The target is a DUF4258 domain-containing protein from unclassified Ignavibacteria, possibly just one domain of it.

Target sequence: MKPIRLSLHAQSYLIKRGFSFAEVESAIRNCEWHLTDQGRYDCRKNFTFEKMWNGVHYSTKQVRPIFVKEENEIVVITVYTYFF

Starting nanobody, numbered sequentially along the chain: QVKLEESGGGLVQAGGSLRLSCAASGSTEEIFIMGWFRQAPGKEREFVADILLENDGKYYADSVKGRFTIYRDNYKNTVYLQMNSLKPEDTAVYYCNALGEEDGRQYWGQGTQVTVSS

Predicted starting complex, target first:
């Protein structure tokens, strides 16, 4: 099982986009991967949220990492989040 | 602020086609991904397709690959979802979504109903 690393770019969005490394790891380890033409993968995982985000209450947060497989690790390039 | 307006939903027979439209207005220069989610009654909202506005990169859920096509009108900040070979399981409210890069903001449309009869 390859270790997962957030790129510096992905780390810069932790607070702004409201995701954690644990959530990213959970998505990558437990959800189906989809490959793009450029060798990047994504996956999506829903988490119970039931909190305020930017002044609005949402029930669910979806965490969508964009990542690559390298020889010895998985590198997360960026992460998108959706609240609904 | 960004507003998203969906249109094009309706009732169609299985095997038929519909085209959904989502027009973005307002501060649209901050948007860099637009796409579609859908929600059937009693189910969680699920991803359908999206498009990166800077390079037209397109992503599809497995359940719609080969049947749905997402594309955009460069001039009007409008994305379209062409839905072919529709099945009853495609019945849902379809929501347009847009993401802004710089501030982690998201925008949802009001939804448009698609109903596929057998």

All structures and binding outcomes here are predictions from modeled complexes, not measurements.

## Round 1: F32D/I33V/L52F

Problem: What happens when the binder takes F32D/I33V/L52F, spanning CDR1 and CDR2?

Solution: Predicted binding is much stronger, and this becomes the working design. Binder F32 only packed against target Y80, whereas D32 also hydrogen-bonds to it. V33 retreats to the edge of that tyrosine. L52 had no stable partner, but the broader F52 reaches target R64 and Y80. Surrounding Y80 with polar and aromatic partners plausibly helps, though no single replacement can be credited.

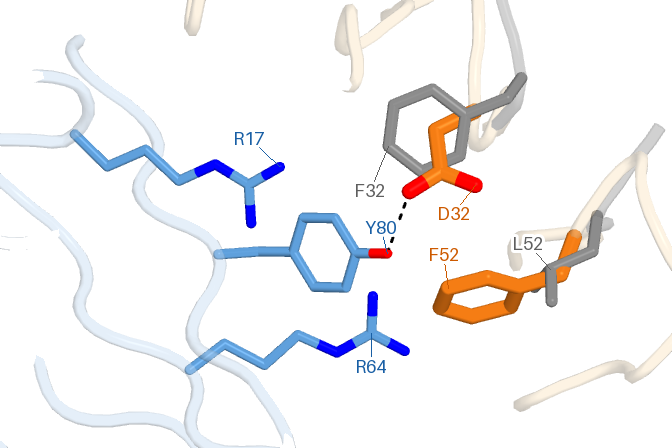
F32D and L52F near target R17, R64 and Y80, with old side chains gray, new ones orange and target residues blue. Dashes in these pictures mark polar contacts in a single prediction; the text goes by what most predictions agree on, which may be fewer bonds.

## Round 2: G57D/L99H

Problem: How does the working design respond to G57D in CDR2 with L99H in CDR3?

Solution: The pair outperforms it in silico and is carried forward. Where glycine made no lasting contact, binder D57 hydrogen-bonds to target T36 and lies against T36 and Q38. H99 keeps leucine's packing on target Y80 and Y82, while its polar ring adds a hydrogen bond to the T81 backbone. Binder D32 also gains a salt bridge with target R17. Either replacement, or both, could account for the gain.

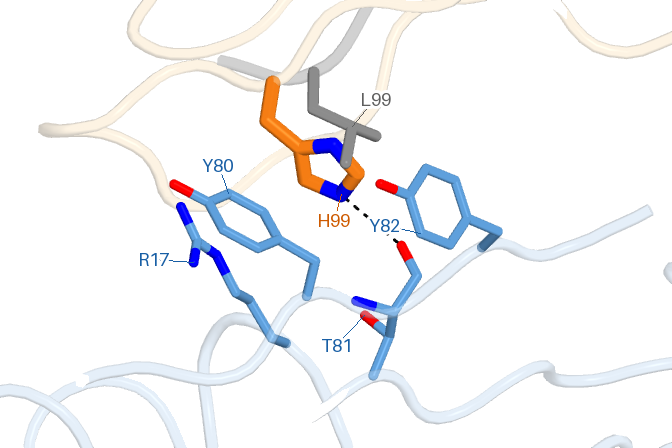
L99H beside target R17, Y80, T81 and Y82.

## Round 3: Y59M

Problem: What follows from exchanging a CDR2 ring for a flexible chain with Y59M?

Solution: This is expected to help, and M59 joins the working design. The tyrosine rested on target T36 and D42; methionine keeps these and extends to H34 and L35. Binder D57 now hydrogen-bonds to the backbone of target D37 and Q38, although binder D50 loses its salt bridge with target R44. A flexible side chain probably follows this strand more closely and lets CDR2 settle.

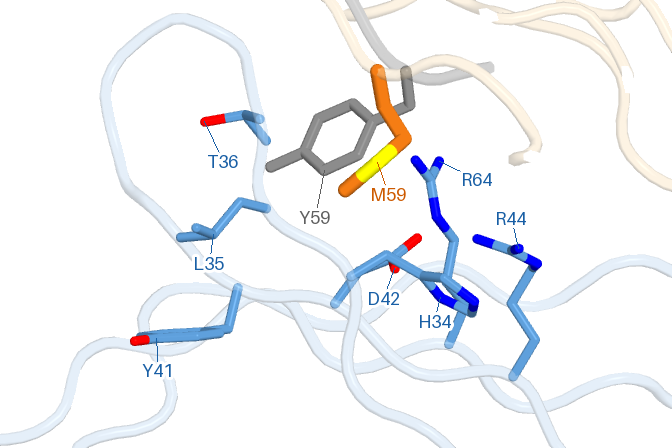
Y59M with target H34, L35, T36, Y41, D42, R44 and R64.

## Round 4: G104Q

Problem: What does G104Q, which adds a side chain in CDR3, do?

Solution: The variant is expected to be a far weaker binder, so G104 stays. Glycine only brushed target Y13, K16 and R17. Glutamine packs on K16, but the backbone hydrogen bond from binder E102 to that lysine disappears. The loop may need glycine's small size or backbone freedom to sit against this helix.

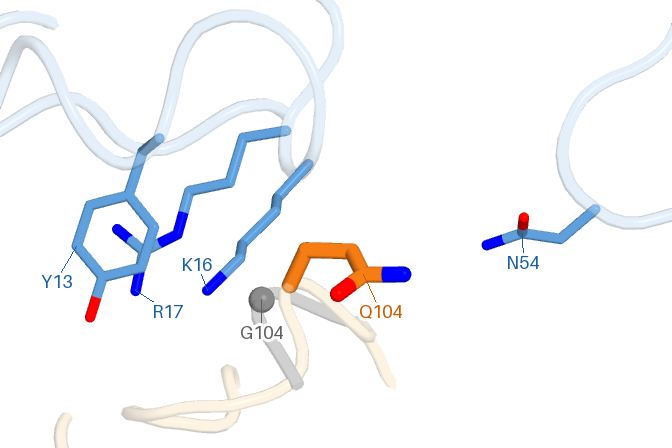
G104Q near target Y13, K16, R17 and N54.

## Round 5: D32A

Problem: How does trimming a CDR1 side chain with D32A affect the design?

Solution: Predicted binding is weaker, and D32 is retained. Aspartate formed a salt bridge with target R17 and both hydrogen-bonded to and packed on Y80. Alanine merely grazes Y80. As a lone replacement, this suggests that the carboxylate contributes by linking the arginine and the tyrosine.

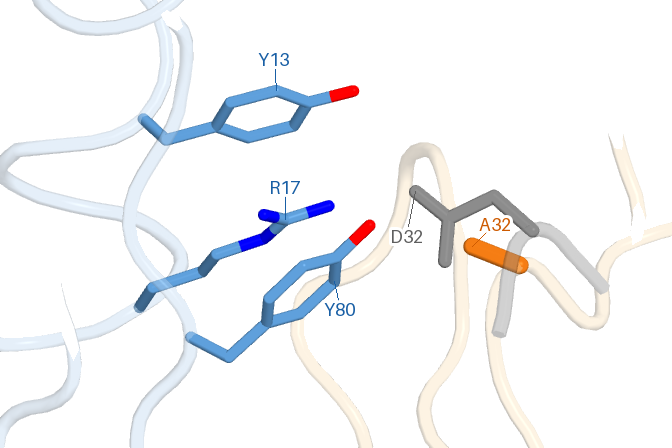
D32A alongside target Y13, R17 and Y80.

## Round 6: D32E/G104L

Problem: What comes of D32E/G104L, a longer acid in CDR1 and a leucine in CDR3?

Solution: It underperforms badly in silico and is dropped. Binder E32 preserves aspartate's interactions with target R17 and Y80. L104 presses on target Y13, K16 and R17, which glycine hardly touched, and binder E102 again loses its backbone bond to K16. The resemblance to round 4 points toward position 104, though glutamate is not tested alone.

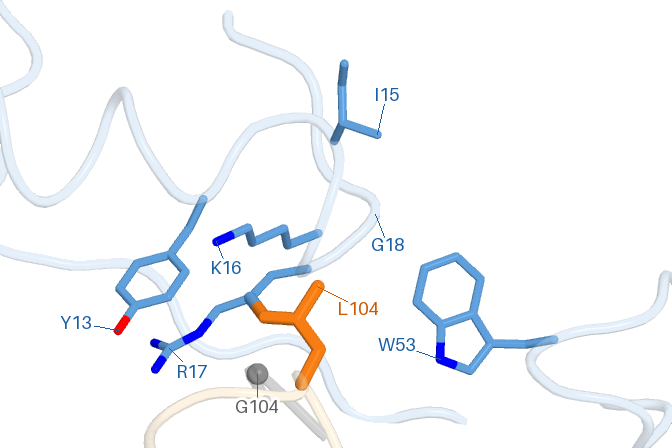
G104L among target Y13, I15, K16, R17, G18 and W53.

## Round 7: N97W

Problem: How does a large aromatic at the base of CDR3, N97W, fare?

Solution: It is expected to hurt greatly, leaving the working design unchanged. Tryptophan packs on target Y82 as asparagine did, with no new partner. Meanwhile binder D32 loses its hydrogen bond and packing with target Y80. The added bulk may shift the neighboring CDR1 out of position.

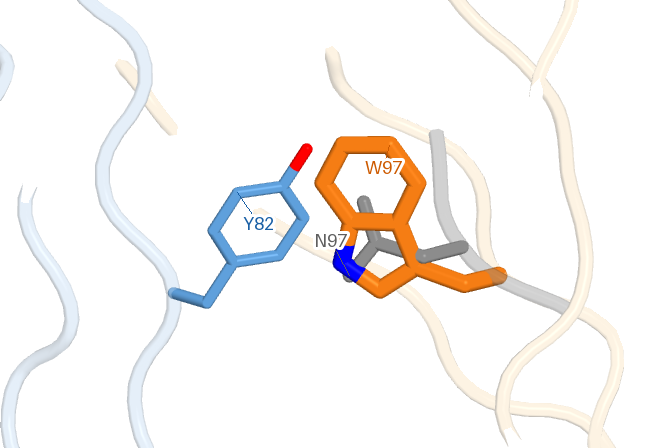
N97W next to target Y82.

## Round 8: N55D

Problem: What is the effect of introducing a negative charge in CDR2 with N55D?

Solution: Predicted binding is about the same, and N55 remains. Asparagine hydrogen-bonded to target Q38 through both backbone and side chain. Aspartate keeps the backbone bond and exchanges the other for a salt bridge with target R40, apparently an even trade.

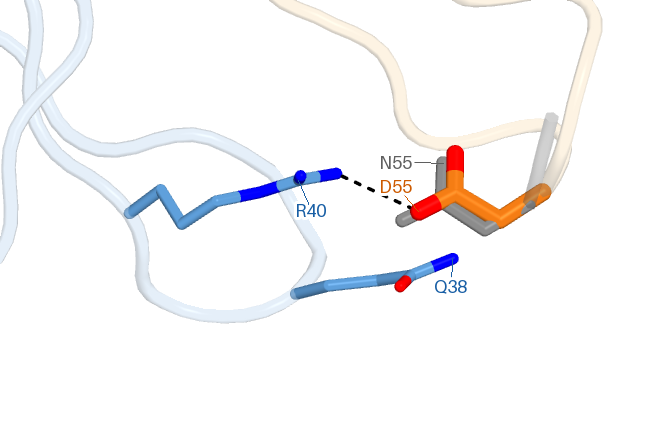
N55D with target Q38 and R40.

## Round 9: D32V/D57E/G104N

Problem: What happens when D32V/D57E/G104N alters every CDR at once?

Solution: A much weaker binder is expected, and none of these is kept. Binder V32 packs on target Y80 but loses aspartate's polar bonds. E57 gains a salt bridge with target R40 while giving up the bonds to the D37 and Q38 backbone. N104 turns from the helix toward target W53 and N54. The blame cannot be divided, but losing D32 or G104 was already unfavorable alone.

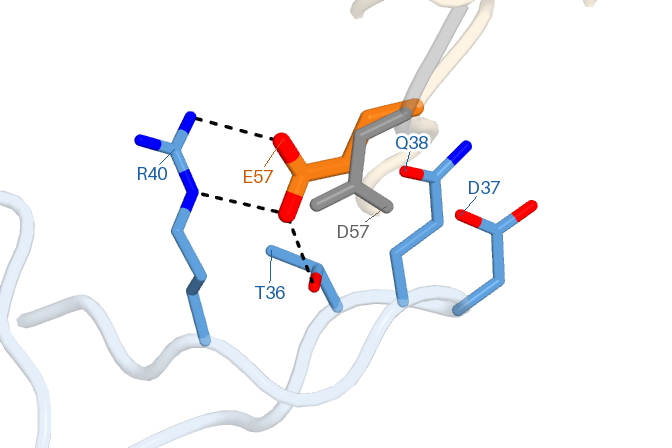
D57E beside target T36, D37, Q38 and R40.

## Round 10: N55T/D103S/R105K

Problem: How does the binder take N55T in CDR2 with D103S/R105K in CDR3?

Solution: The combination underperforms in silico and is set aside. Binder T55 keeps only the backbone bond to target Q38, with no salt bridge to compensate as in round 8. S103, like the aspartate, skims target K16, and K105 loses arginine's faint contact with target N54. The missing Q38 bond may matter, but the cause is not isolated.

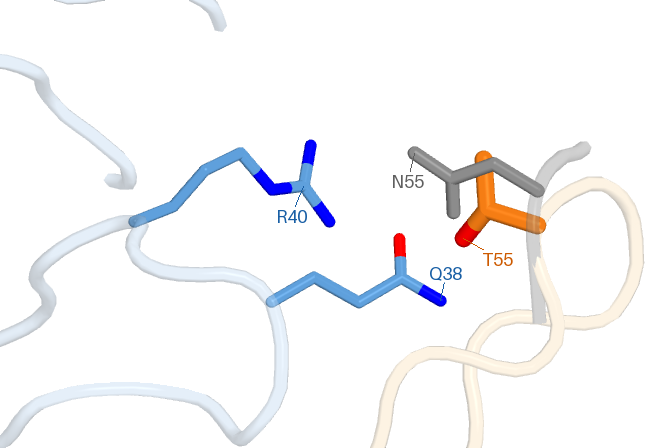
N55T near target Q38 and R40.

## Round 11: D32F/M59V/E102Q

Problem: What does D32F/M59V/E102Q do, restoring the original residue at 32 alongside changes in CDR2 and CDR3?

Solution: Predicted binding is far weaker, so the working design stands. Binder F32 loses the salt bridge with target R17 and scarcely meets Y80. The short V59 reaches only target T36, leaving H34, L35 and D42. Q102 preserves the bond to target K16, which runs through the binder backbone. The losses at 32 and 59 are the likelier causes.

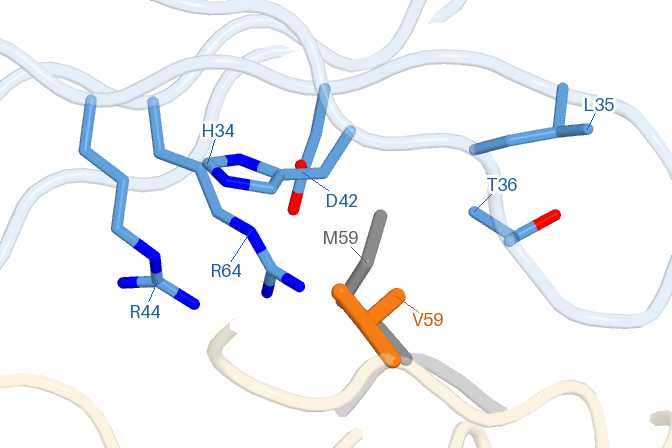
M59V with target H34, L35, T36, D42, R44 and R64.

## Round 12: D32Y/D103E/Q106Y

Problem: What results from enlarging side chains in CDR1 and CDR3 with D32Y/D103E/Q106Y?

Solution: These are expected to hurt severely and are discarded. Binder Y32 has none of aspartate's steady contacts, while E103 moves closer to pack on target K16. Y106 hydrogen-bonds to target Y58 and stays against F83, but loses glutamine's packing on Y82 and its bond to the F83 backbone. Binder G100 and E101 also lose backbone bonds to target R17 and Y13. Several anchors go together, so no single cause can be assigned.

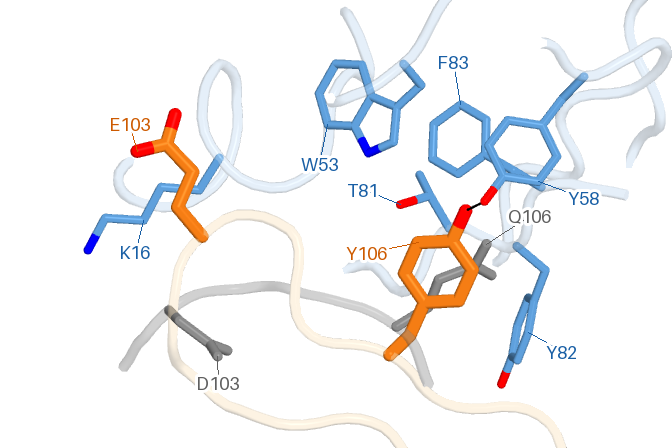
Q106Y and D103E near target K16, W53, Y58, T81, Y82 and F83.

## Round 13: N97R

Problem: How does a long, positive side chain at the CDR3 base, N97R, compare?

Solution: It is expected to be a much weaker binder, and N97 stays. Arginine still packs on target Y82, but the hydrogen bonds from binder D32 to target Y80 and from binder G100 to target R17 vanish. Since tryptophan also disturbed its neighbors, limited room is a plausible shared explanation.

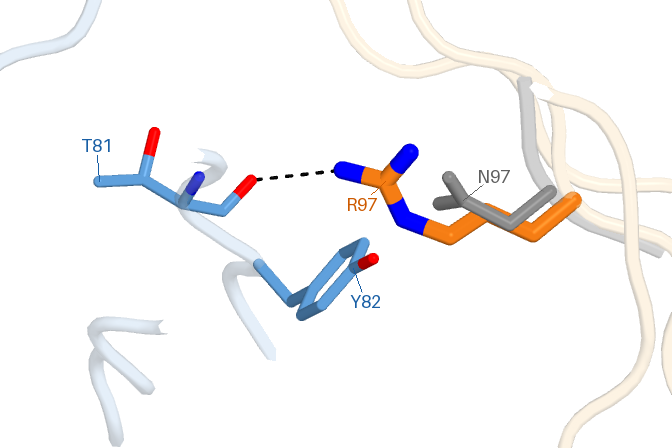
N97R beside target T81 and Y82.

## Round 14: M59W/N97L

Problem: What happens with M59W in CDR2 and N97L in CDR3?

Solution: The pair underperforms by a wide margin in silico and is not adopted. Binder W59 loses methionine's packing on target H34 and L35, but reaches R40 and I66 and hydrogen-bonds to D42 and the H34 backbone. L97 still lies on target Y82. Elsewhere, binder F52 leaves target I66, and binder D32 loses its salt bridge with target R17. Tryptophan may displace F52, and leucine may unsettle CDR1 as other residues at 97 did, but the effects cannot be separated.

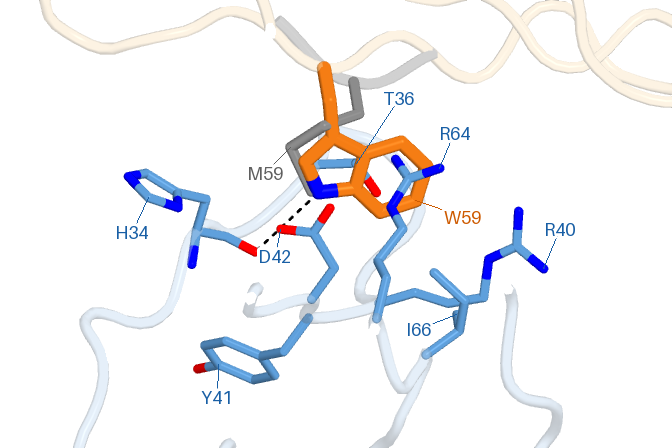
M59W among target H34, T36, R40, Y41, D42, R64 and I66.

## Round 15: N55I/K58G

Problem: How does removing polar side chains from CDR2 with N55I/K58G play out?

Solution: Predicted binding becomes much weaker, and both original residues stay. Binder I55 loses asparagine's hydrogen bonds to target Q38 and barely reaches it. G58 loses the backbone-to-backbone bond that K58 made with target D37. Glycine could form that bond in principle, so its loss suggests the loop has shifted or loosened, through either replacement.

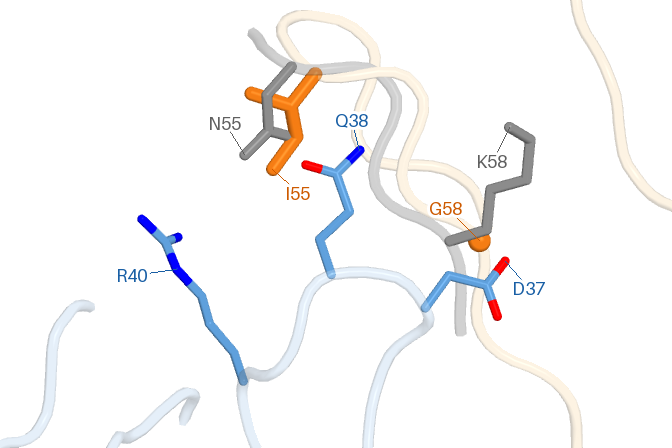
N55I and K58G near target D37, Q38 and R40.

## Round 16: D57Q

Problem: What does a longer, neutral residue do in CDR2, as in D57Q?

Solution: This is expected to hurt considerably, so D57 is kept. Glutamine still hydrogen-bonds to target T36 and packs on T36 and Q38. However, aspartate's bonds to the D37 and Q38 backbone are gone, as is the bond between binder K58 and target D37. Glutamate also missed the bonds from position 57 to that backbone despite keeping the charge, so short reach probably matters.

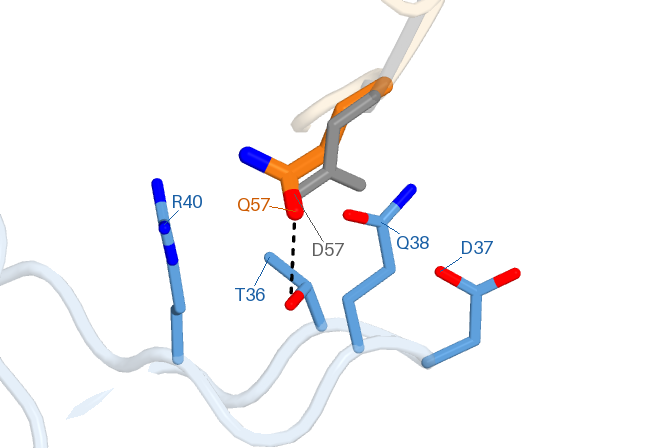
D57Q with target T36, D37, Q38 and R40.

## Round 17: N55D/D56G/M59Y

Problem: What is the outcome of reworking CDR2 with N55D/D56G/M59Y?

Solution: A weaker binder is expected, and the working design is retained. Binder D55 repeats its trade of a target Q38 bond for an R40 salt bridge, and G56, like the aspartate, only grazes Q38. Y59 gives up target H34 and L35, while binder D57 loses its bonds to the D37 and Q38 backbone. This reverses round 3, making tyrosine the likely cause, though D56G may contribute.

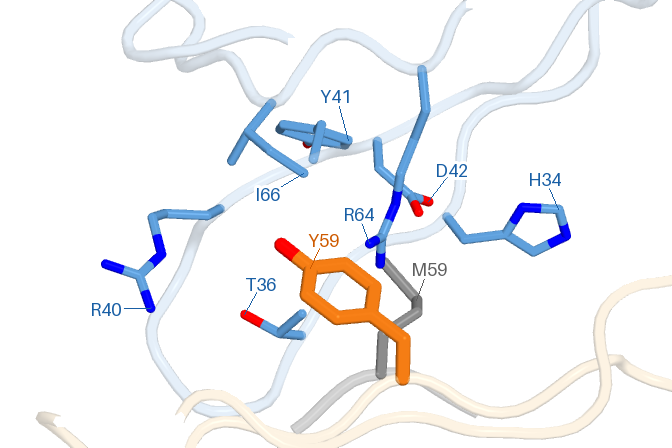
M59Y beside target H34, T36, R40, Y41, D42, R64 and I66.

## What this target wants

The best design carries F32D/I33V/L52F/G57D/Y59M/L99H. Its predicted binding is much stronger than that of the start, and its interface is modeled with confidence.

Final sequence: QVKLEESGGGLVQAGGSLRLSCAASGSTEEIDVMGWFRQAPGKEREFVADIFLENDDKMYADSVKGRFTIYRDNYKNTVYLQMNSLKPEDTAVYYCNAHGEEDGRQYWGQGTQVTVSS

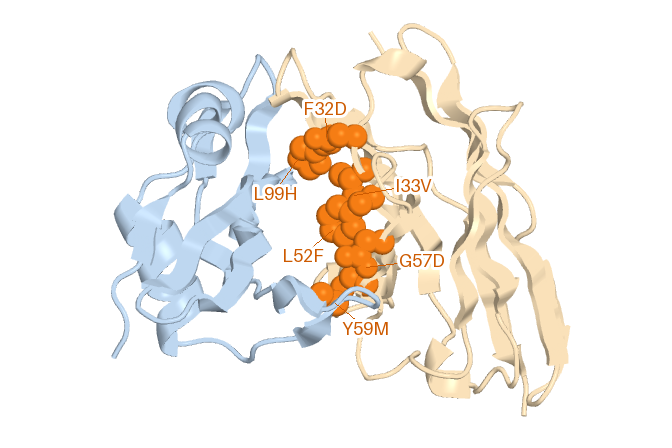
The whole final complex, with the target pale blue, the binder pale orange and side chains that differ from the start as orange spheres.

Around target Y80 to F84, the predictions favor hydrophobic packing supported by hydrogen bonds. Binder D32 supplies an acid linking target R17 and Y80, and binder F52 covers target I66 and Y80. Binder H99 and Q106 pack on the aromatic strand while bonding to its backbone, with framework F37, R45 and W108 completing the contact. F52 and H99 arrived with other replacements, so their individual value is less certain.

Along target H34 to D42, the predictions favor a short acid at binder 57, a flexible methionine at 59, and asparagine or aspartate at 55. Near target Y82 they favor the small, polar N97. At the helix bearing target Y13, K16 and R17, they favor contact through the binder backbone at 100 to 102, with glycine at 104.

The changes to avoid, by these predictions, are bulk at binder 97, a side chain at 104, loss of the acid at 32, a longer residue at 57, and probably rings or short branched residues at 59. A new contact seldom appears to pay when it costs the hydrogen bonds that seat the neighboring loops.